# Reshaping a minibinder for a helix-turn-helix regulator

The target is a bacterial helix-turn-helix transcriptional regulator.

Target sequence: MKEGTVELPGNCRLTSNYDVLQWDVREGCEVRQILDRIADKWSLLVIALLDKRTMRFAELLRSIEGVSKRMLTTTLRQLERDGIVERTVYPTVPPKVEYNLTPLGNSLHETVQALVIWTEANQAKIAEARSRYETRQGEGV

Starting binder: ESELARILRAIMRSPRFMRRNAKSASLRAYARRMLRAFRWLMRAFGIPLTADELADDDDDDDDD

Structure prediction before any mutation:
Amino acid sequence: MKEGTVELPGNCRLTSNYDVLQWDVREGCEVRQILDRIADKWSLLVIALLDKRTMRFAELLRSIEGVSKRMLTTTLRQLERDGIVERTVYPTVPPKVEYNLTPLGNSLHETVQALVIWTEANQAKIAEARSRYETRQGEGV
Amino acid sequence: ESELARILRAIMRSPRFMRRNAKSASLRAYARRMLRAFRWLMRAFGIPLTADELADDDDDDDDD
């Protein structure tokens, strides 16, 4: 049995004695870098466009105001590198290139949607908990 | 600033661009929904919003 080392790509290793206090401030952590990927300027828009559909580069470009071909290419390449987007080249003349979300990409998008839904569903509970905590602190007067 | 604050602030960046740059009204509405949820969460956790984040706070009209 591995000593709690997790086989994640990159430099963010999770060991059995991993210092959770350093999780918040670690630079170069691959988990942090993946979260920054979904926070990237164009990435979530591309992911949302590809939700439940396949699109060609020109279709994506036409669907996004202000993105350049270079920036869209870079965004798609990064998403492909991370296993979120699949690029398929069909050997037609000229070649047809299509993009779609992988199962991982679909799962990531669902997770983002779940955070939104969770926040919306729990606003009252969070507000009540905070109010109860602040009241208890004031009662100790 | 906590790591949660940095994550939430970073996550808001992409939906702000989606709201401004998606041609689809449904995607813009999705972006507005995300932004409302995340701004609320930041306020609930005492995370100050930037001027840009506040400027988008009352933009709830449909931009068809």

Nothing here is measured at the bench: every structure and every effect on binding is a computed prediction.

## The middle of helix 2 and the start of helix 1

The first mutant carries M34Q and A37S, and the predicted effect is weaker binding than the starting design, our incumbent. In the binder's helix 2, M34 rests against the target's L44 and V116, and A37 against its V116 and T119. With both replacements, the binder has no reliable placement. Polar groups probably suit this largely greasy surface poorly, though neither replacement can be blamed alone.

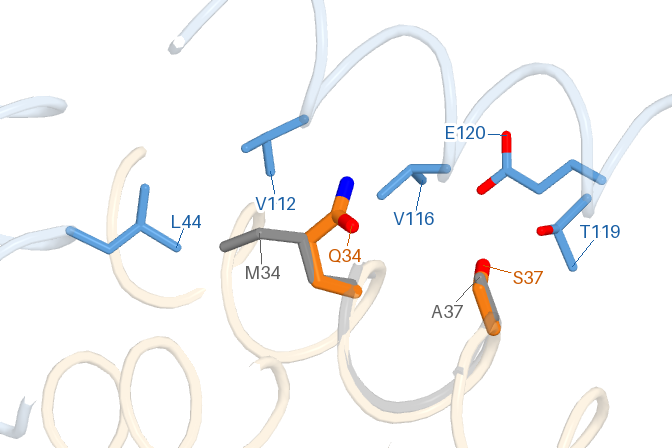
A37S and M34Q overlaid on the earlier pose near target L44, V112, V116, T119 and E120, with old side chains gray, new ones orange and target residues blue. Throughout, dashed lines are the polar contacts of just the one model drawn; the text follows the consensus of the predictions, so the two can differ.

The predicted affinity conferred by E3D, F17L, A37G and L41Y trails that of the incumbent. The binder's E3 forms a salt bridge with target R32, its F17 lies against target K41 and W42, and its A37 and L41 both meet target T119. The mutant alters all these sites at once and cannot be placed with confidence, so the cause stays open.

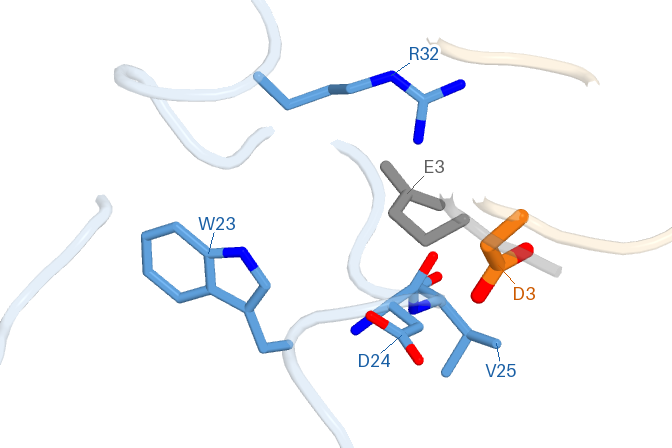
E3D overlaid on the earlier pose, beside target W23, D24, V25 and R32.

Putting E3P and L27I in the binder produces tighter predicted binding, and this mutant becomes the incumbent. P3 gives up the salt bridge to target R32 and finds no lasting contact, so that bridge appears dispensable. I27 keeps leucine's contact with target L49, while the binder's Y30 gains packing against target H109. Proline is often comfortable at the start of a helix, but the contacts do not reveal which replacement helps.

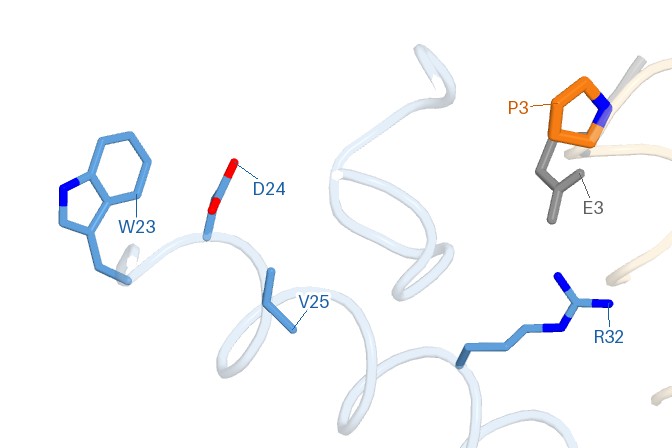
E3P with target W23, D24, V25 and R32.

## Along the contact faces of both helices

The I11F, P15V and I27Y mutant is one to drop: it is predicted to bind worse. Where the binder's I11 grazes target I38 and L115, F11 presses on target A39, L44 and V112, and its Y27 reaches target A48 as well as L49. However, V15 has less contact with target L44 than proline does, and binder Y30 loses its hydrogen bond to target H109. The added bulk may shift the fit nearby.

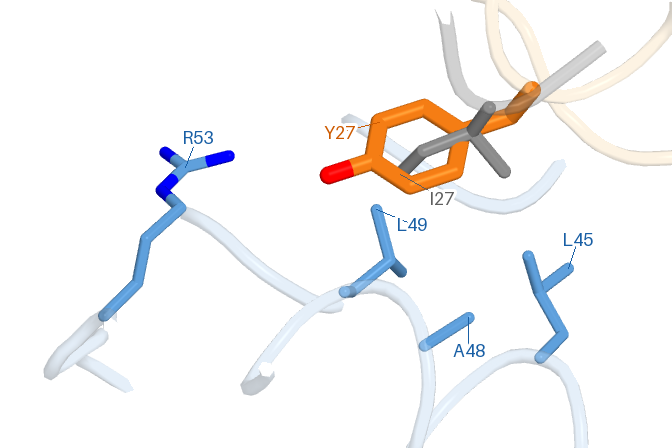
I27Y among target L45, A48, L49 and R53.

For F17L alone, the computed call is worse. The incumbent's F17 lies against target K41, and with leucine there the binder has no dependable bound position. Both side chains are hydrophobic, so shape is the likelier issue: a flat ring may cover the lysine's carbon chain in a way that leucine's forked tip cannot.

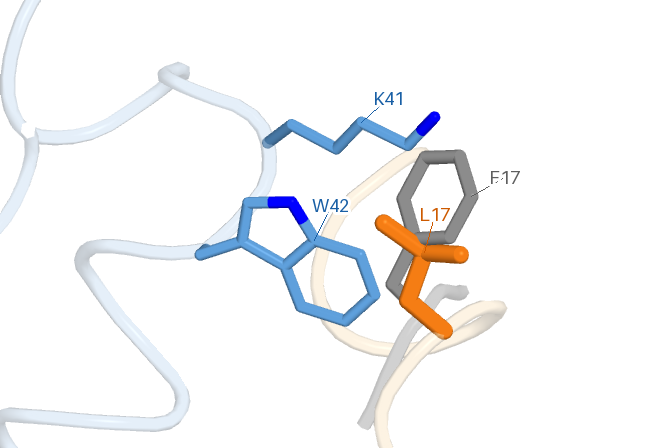
F17L beside target K41 and W42.

The expected effect of I27F, R33K, W40L and L41S is that binding gets far weaker. In the incumbent, I27 meets target L49, R33 makes a salt bridge with target E120, W40 covers target Q123 and I126, and L41 touches target T119. No convincing complex emerges for the mutant. Lysine preserves the charge, so lost packing at binder positions 40 and 41 or crowding at 27 seems more suspect, though nothing is isolated.

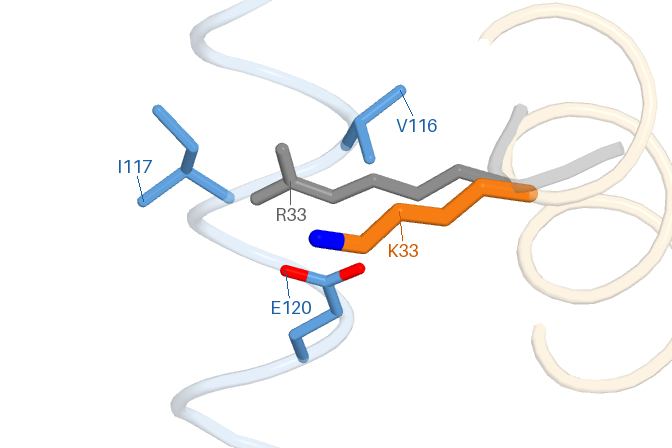
R33K overlaid on the earlier pose, near target V116, I117 and E120.

The modelled affinity conferred by A10L, R33W and F38Y falls far below the incumbent's. The binder's A10 only brushes target A39, its R33 pairs with target E120, and its F38 sits on target L115 and V116. The mutant's placement is uncertain. Tryptophan cannot make the salt bridge, tyrosine brings a hydroxyl to a nonpolar patch, and leucine needs more room than alanine, so any of them could contribute.

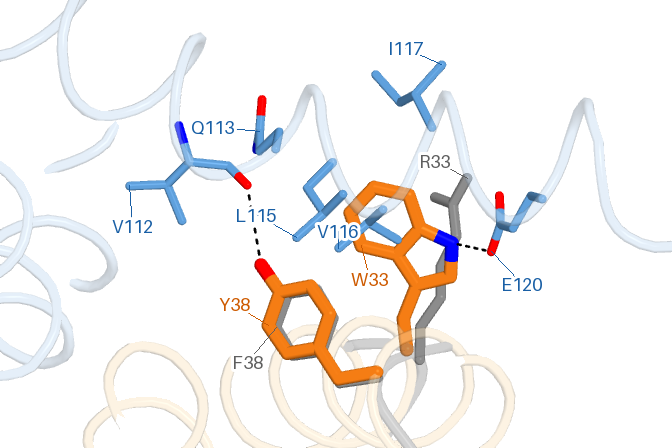
R33W and F38Y with target V112, Q113, L115, V116, I117 and E120.

A37L in the binder, compared with the incumbent, produces far looser predicted binding. Alanine's methyl group already reaches target V116 and T119, and the leucine version yields no trustworthy arrangement of the two proteins. This lone replacement suggests that the helices approach too closely here to admit a larger side chain.

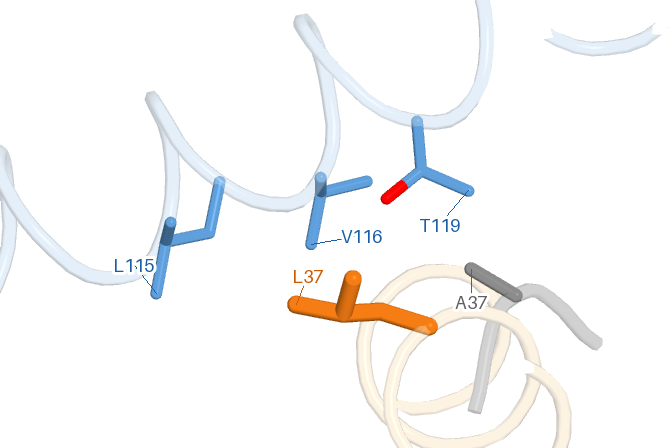
A37L facing target L115, V116 and T119.

The W40F and D57Q mutant brings essentially no predicted gain or loss, so the incumbent stays. F40 keeps tryptophan's contacts with target Q123 and I126 and adds T119, while binder R33 loses its packing against target E120. Position 57, in the binder's acidic tail, has no regular partner either way. A smaller aromatic ring seems sufficient at position 40.

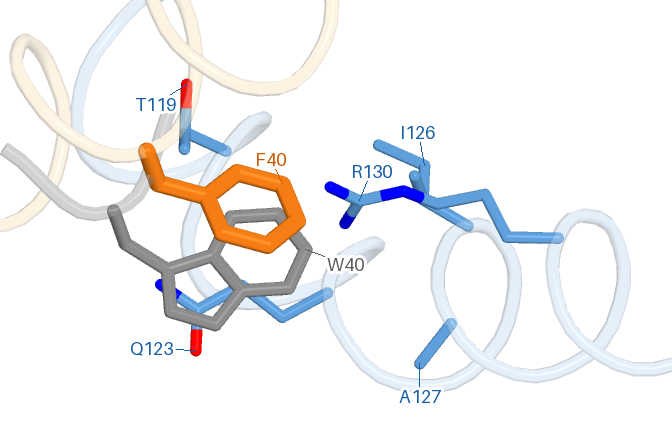
W40F with target T119, Q123, I126, A127 and R130.

## The connecting loop and its flanking helices

For F17T, N21H, S24D and W40F, the computed call is better, and all four pass into the new incumbent. T17 contacts target K41 and W42 and hydrogen bonds to the K41 backbone. H21 retains asparagine's packing on target W42 and its hydrogen bonds to the backbone of target E65. In the loop, D24 forms a salt bridge with target R53 where serine has no steady partner, and F40 still covers target Q123 and I126.

Elsewhere, binder S14 gains a hydrogen bond to the backbone of target I38, while binder P15 and R33 lose packing. The new polar contacts plausibly outweigh those losses, but the credit belongs to the set.

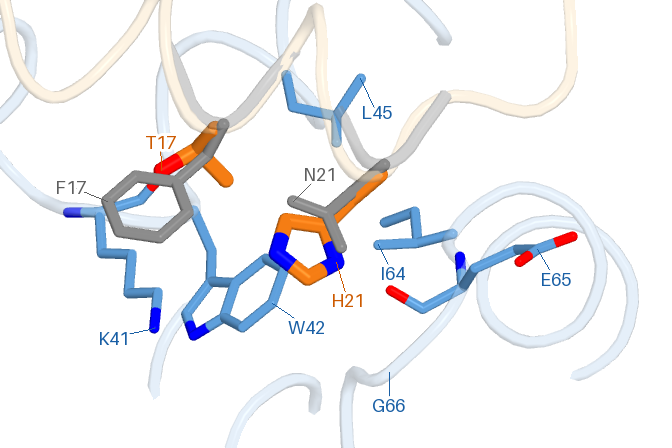
N21H and F17T near target K41, W42, L45, I64, E65 and G66.

The predicted effect of I7L, M34L and A44L is stronger binding, and they are carried forward. Binder position 7 moves from target W23 to L35. L34 keeps methionine's contact with target V116 but not with target L44. The binder's own new L44 skims target I126 and R130, in place of a backbone hydrogen bond to R130. Binder I11 and R33 gain contacts while its Y30, F38 and L41 lose some, a mixed picture that does not explain the improvement.

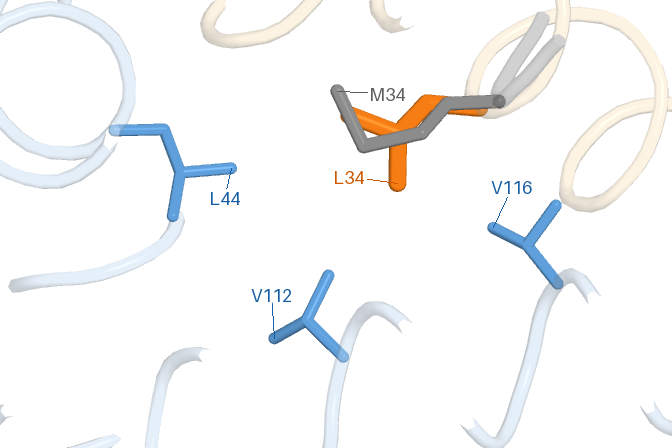
M34L beside target L44, V112 and V116.

## Around the target's V116 and T119

The predicted affinity conferred by A37Q trails the incumbent's by a wide margin. Alanine's close fit against target V116 and T119 gives way to a complex that cannot be modelled reliably. Polar glutamine fares much like nonpolar leucine at this position, which points to size as their shared problem.

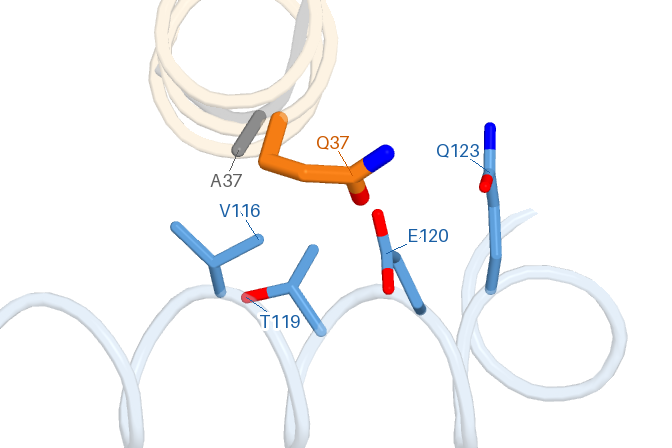
A37Q with target V116, T119, E120 and Q123.

Together, R13Q, A37G and F40R produce much looser computed binding than the incumbent. The binder's R13 hardly reaches target A39, but its A37 sits on target V116 and T119, and its F40 spans target T119, Q123 and I126. The mutant finds no clear seat. Glycine removes the methyl group and tends to loosen helices, while arginine trades a ring for a flexible, charged chain. Either could be costly.

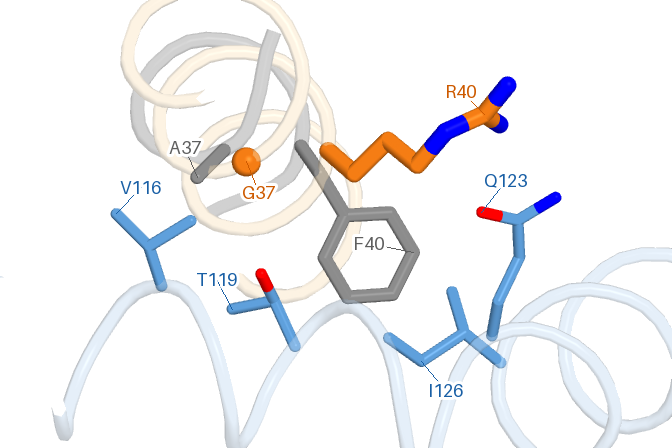
F40R and A37G opposite target V116, T119, Q123 and I126.

The M18L, F38W and F40L mutant is dropped, with far worse predicted binding. In the incumbent, M18 nestles against target L44 and L45, F38 lightly touches target L115, and F40 covers target T119, Q123 and I126. How the mutant would sit is unresolved. Leucine may lack methionine's reach or phenylalanine's broad face, and tryptophan may be too large, but these effects cannot be separated.

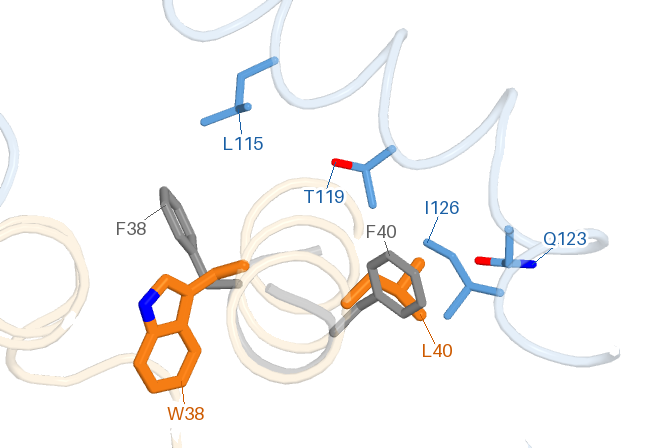
F40L and F38W near target L115, T119, Q123 and I126.

For L34F, the predicted call is far worse. The binder's L34 leans on target V116, and phenylalanine leaves no well-defined complex. Since both methionine and leucine are accommodated here, the site seems to want an aliphatic chain and to have little room for a rigid ring.

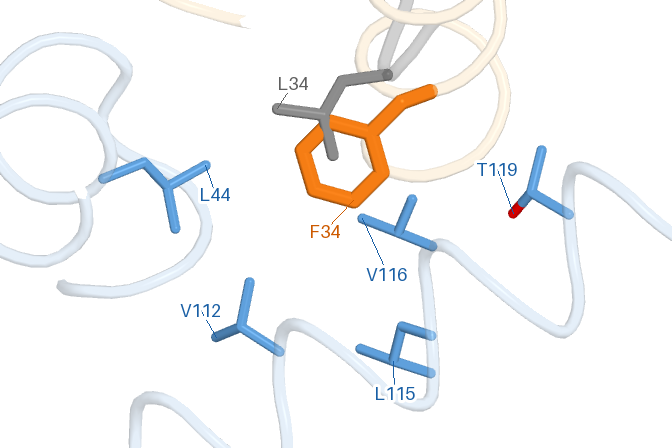
L34F among target L44, V112, L115, V116 and T119.

## From helix 1 across to helix 2

The expected effect of P15G is that binding gets stronger, and the mutant takes over as incumbent. Proline makes only glancing contact with target L44, and glycine makes no steady contact at all. The differences appear elsewhere: binder F38, L41 and L44 gain packing on target V116, T119 and R130 respectively, while binder I11 and R33 lose theirs on target A39 and V116. Removing a proline from within helix 1 may relieve strain and let helix 2 settle differently.

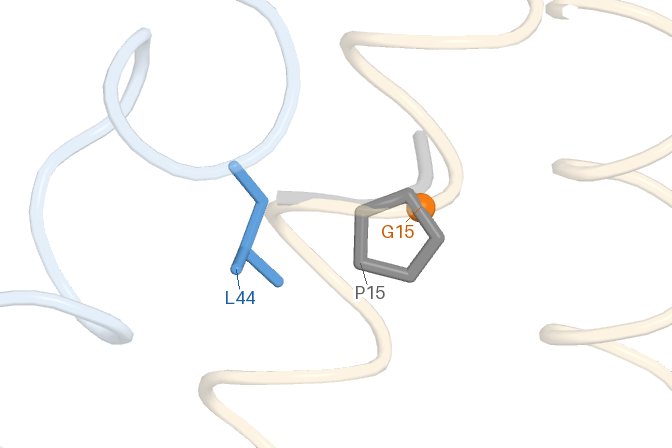
P15G beside target L44.

The modelled affinity conferred by T17E and A22Y is far below that of the incumbent. The binder's T17 rests on target K41 and W42, and its A22 just brushes target L45 and S63. The mutant has no credible docked position, despite putting a glutamate near a lysine. A charge may suit this packing site poorly, or tyrosine may crowd the loop.

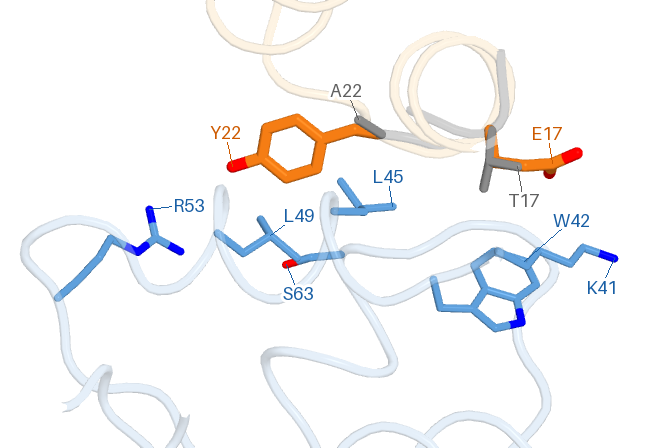
T17E and A22Y with target K41, W42, L45, L49, R53 and S63.

A10V, Y30D and L41R in the binder produce far looser predicted binding. The incumbent's A10 grazes target A39, its Y30 lies along target Q113, and its L41 meets target L115 and T119. The mutant's bound structure remains uncertain. Swapping two packing side chains for charged ones is a plausible cause, since burying a charge is costly, though valine may also play a part.

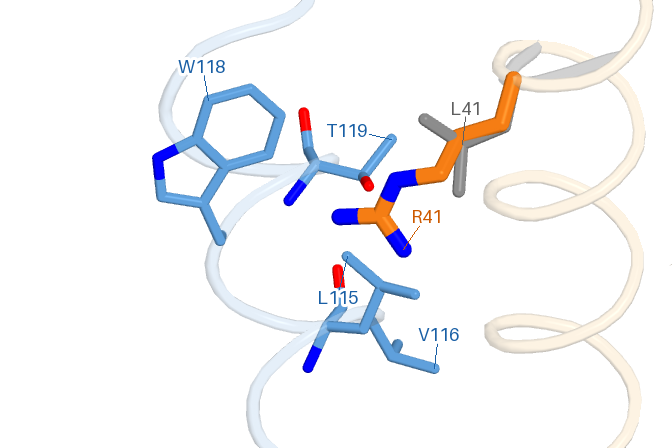
L41R overlaid on the earlier pose, near target L115, V116, W118 and T119.

The T17V, A25P and D57E mutant shows no real gain or loss in predicted binding and is not carried forward. V17 touches target K41 and W42 just as threonine does, suggesting that their shared compact, branched shape matters more than the hydroxyl. Binder positions 25 and 57 have no stable target contact before or after, and binder L44 loses its packing on target R130.

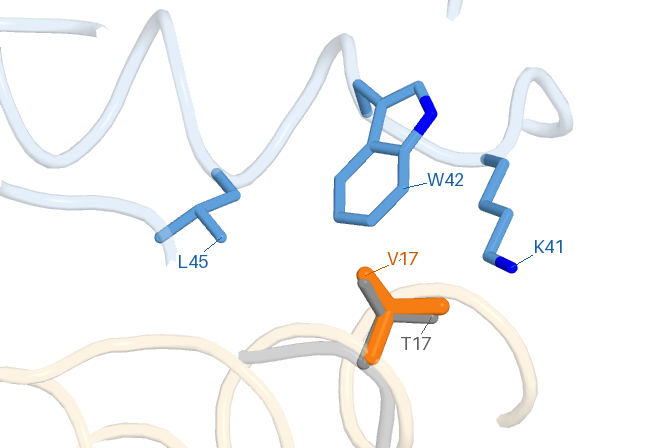
T17V beside target K41, W42 and L45.

## The whole interface

The best design overall is the incumbent established by P15G. It carries E3P, I7L, P15G, F17T, N21H, S24D, L27I, M34L, W40F and A44L, has a confidently modelled interface, and is predicted to bind far better than the start.

Final binder: ESPLARLLRAIMRSGRTMRRHAKDASIRAYARRLLRAFRFLMRLFGIPLTADELADDDDDDDDD

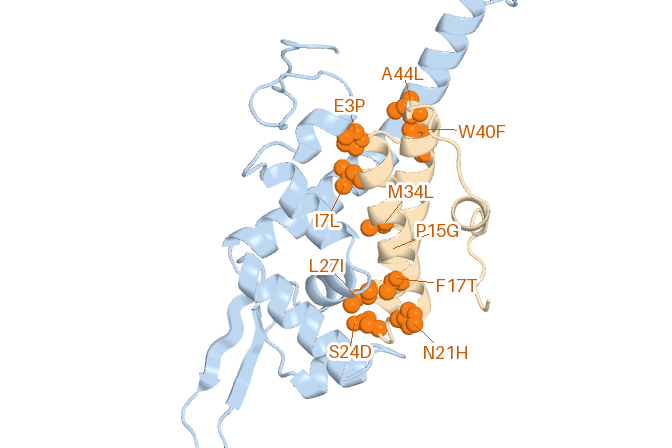
The final complex, with the target pale blue, the binder pale orange and side chains that differ from the start as orange spheres.

The predictions favor a closely fitted, mostly nonpolar helix 2 against the target's L115, V116, T119 and I126. That means an aliphatic residue such as leucine at binder position 34, alanine at 37, phenylalanine at 38, an aromatic ring at 40 and leucine at 41. Around that core, the best design sets I27 against target A48 and L49, Y30 against target Q113, R33 opposite target E120, and its own L44 against target I126 and R130.

In helix 1, they favor glycine over proline at 15, and threonine or valine at 17 against target K41 and W42, with S14 and M18 retained against target L44. Around the binder's loop the favored contacts are more polar: H21 and K23 hydrogen bond to the target's backbone, and D24 pairs with target R53.

The clearest things to avoid, each predicted to weaken binding on its own, are leucine or glutamine at binder position 37, phenylalanine at 34 and leucine at 17. Charges at packing positions 17, 30, 40 and 41 also look unfavorable, though that evidence comes only from combined replacements.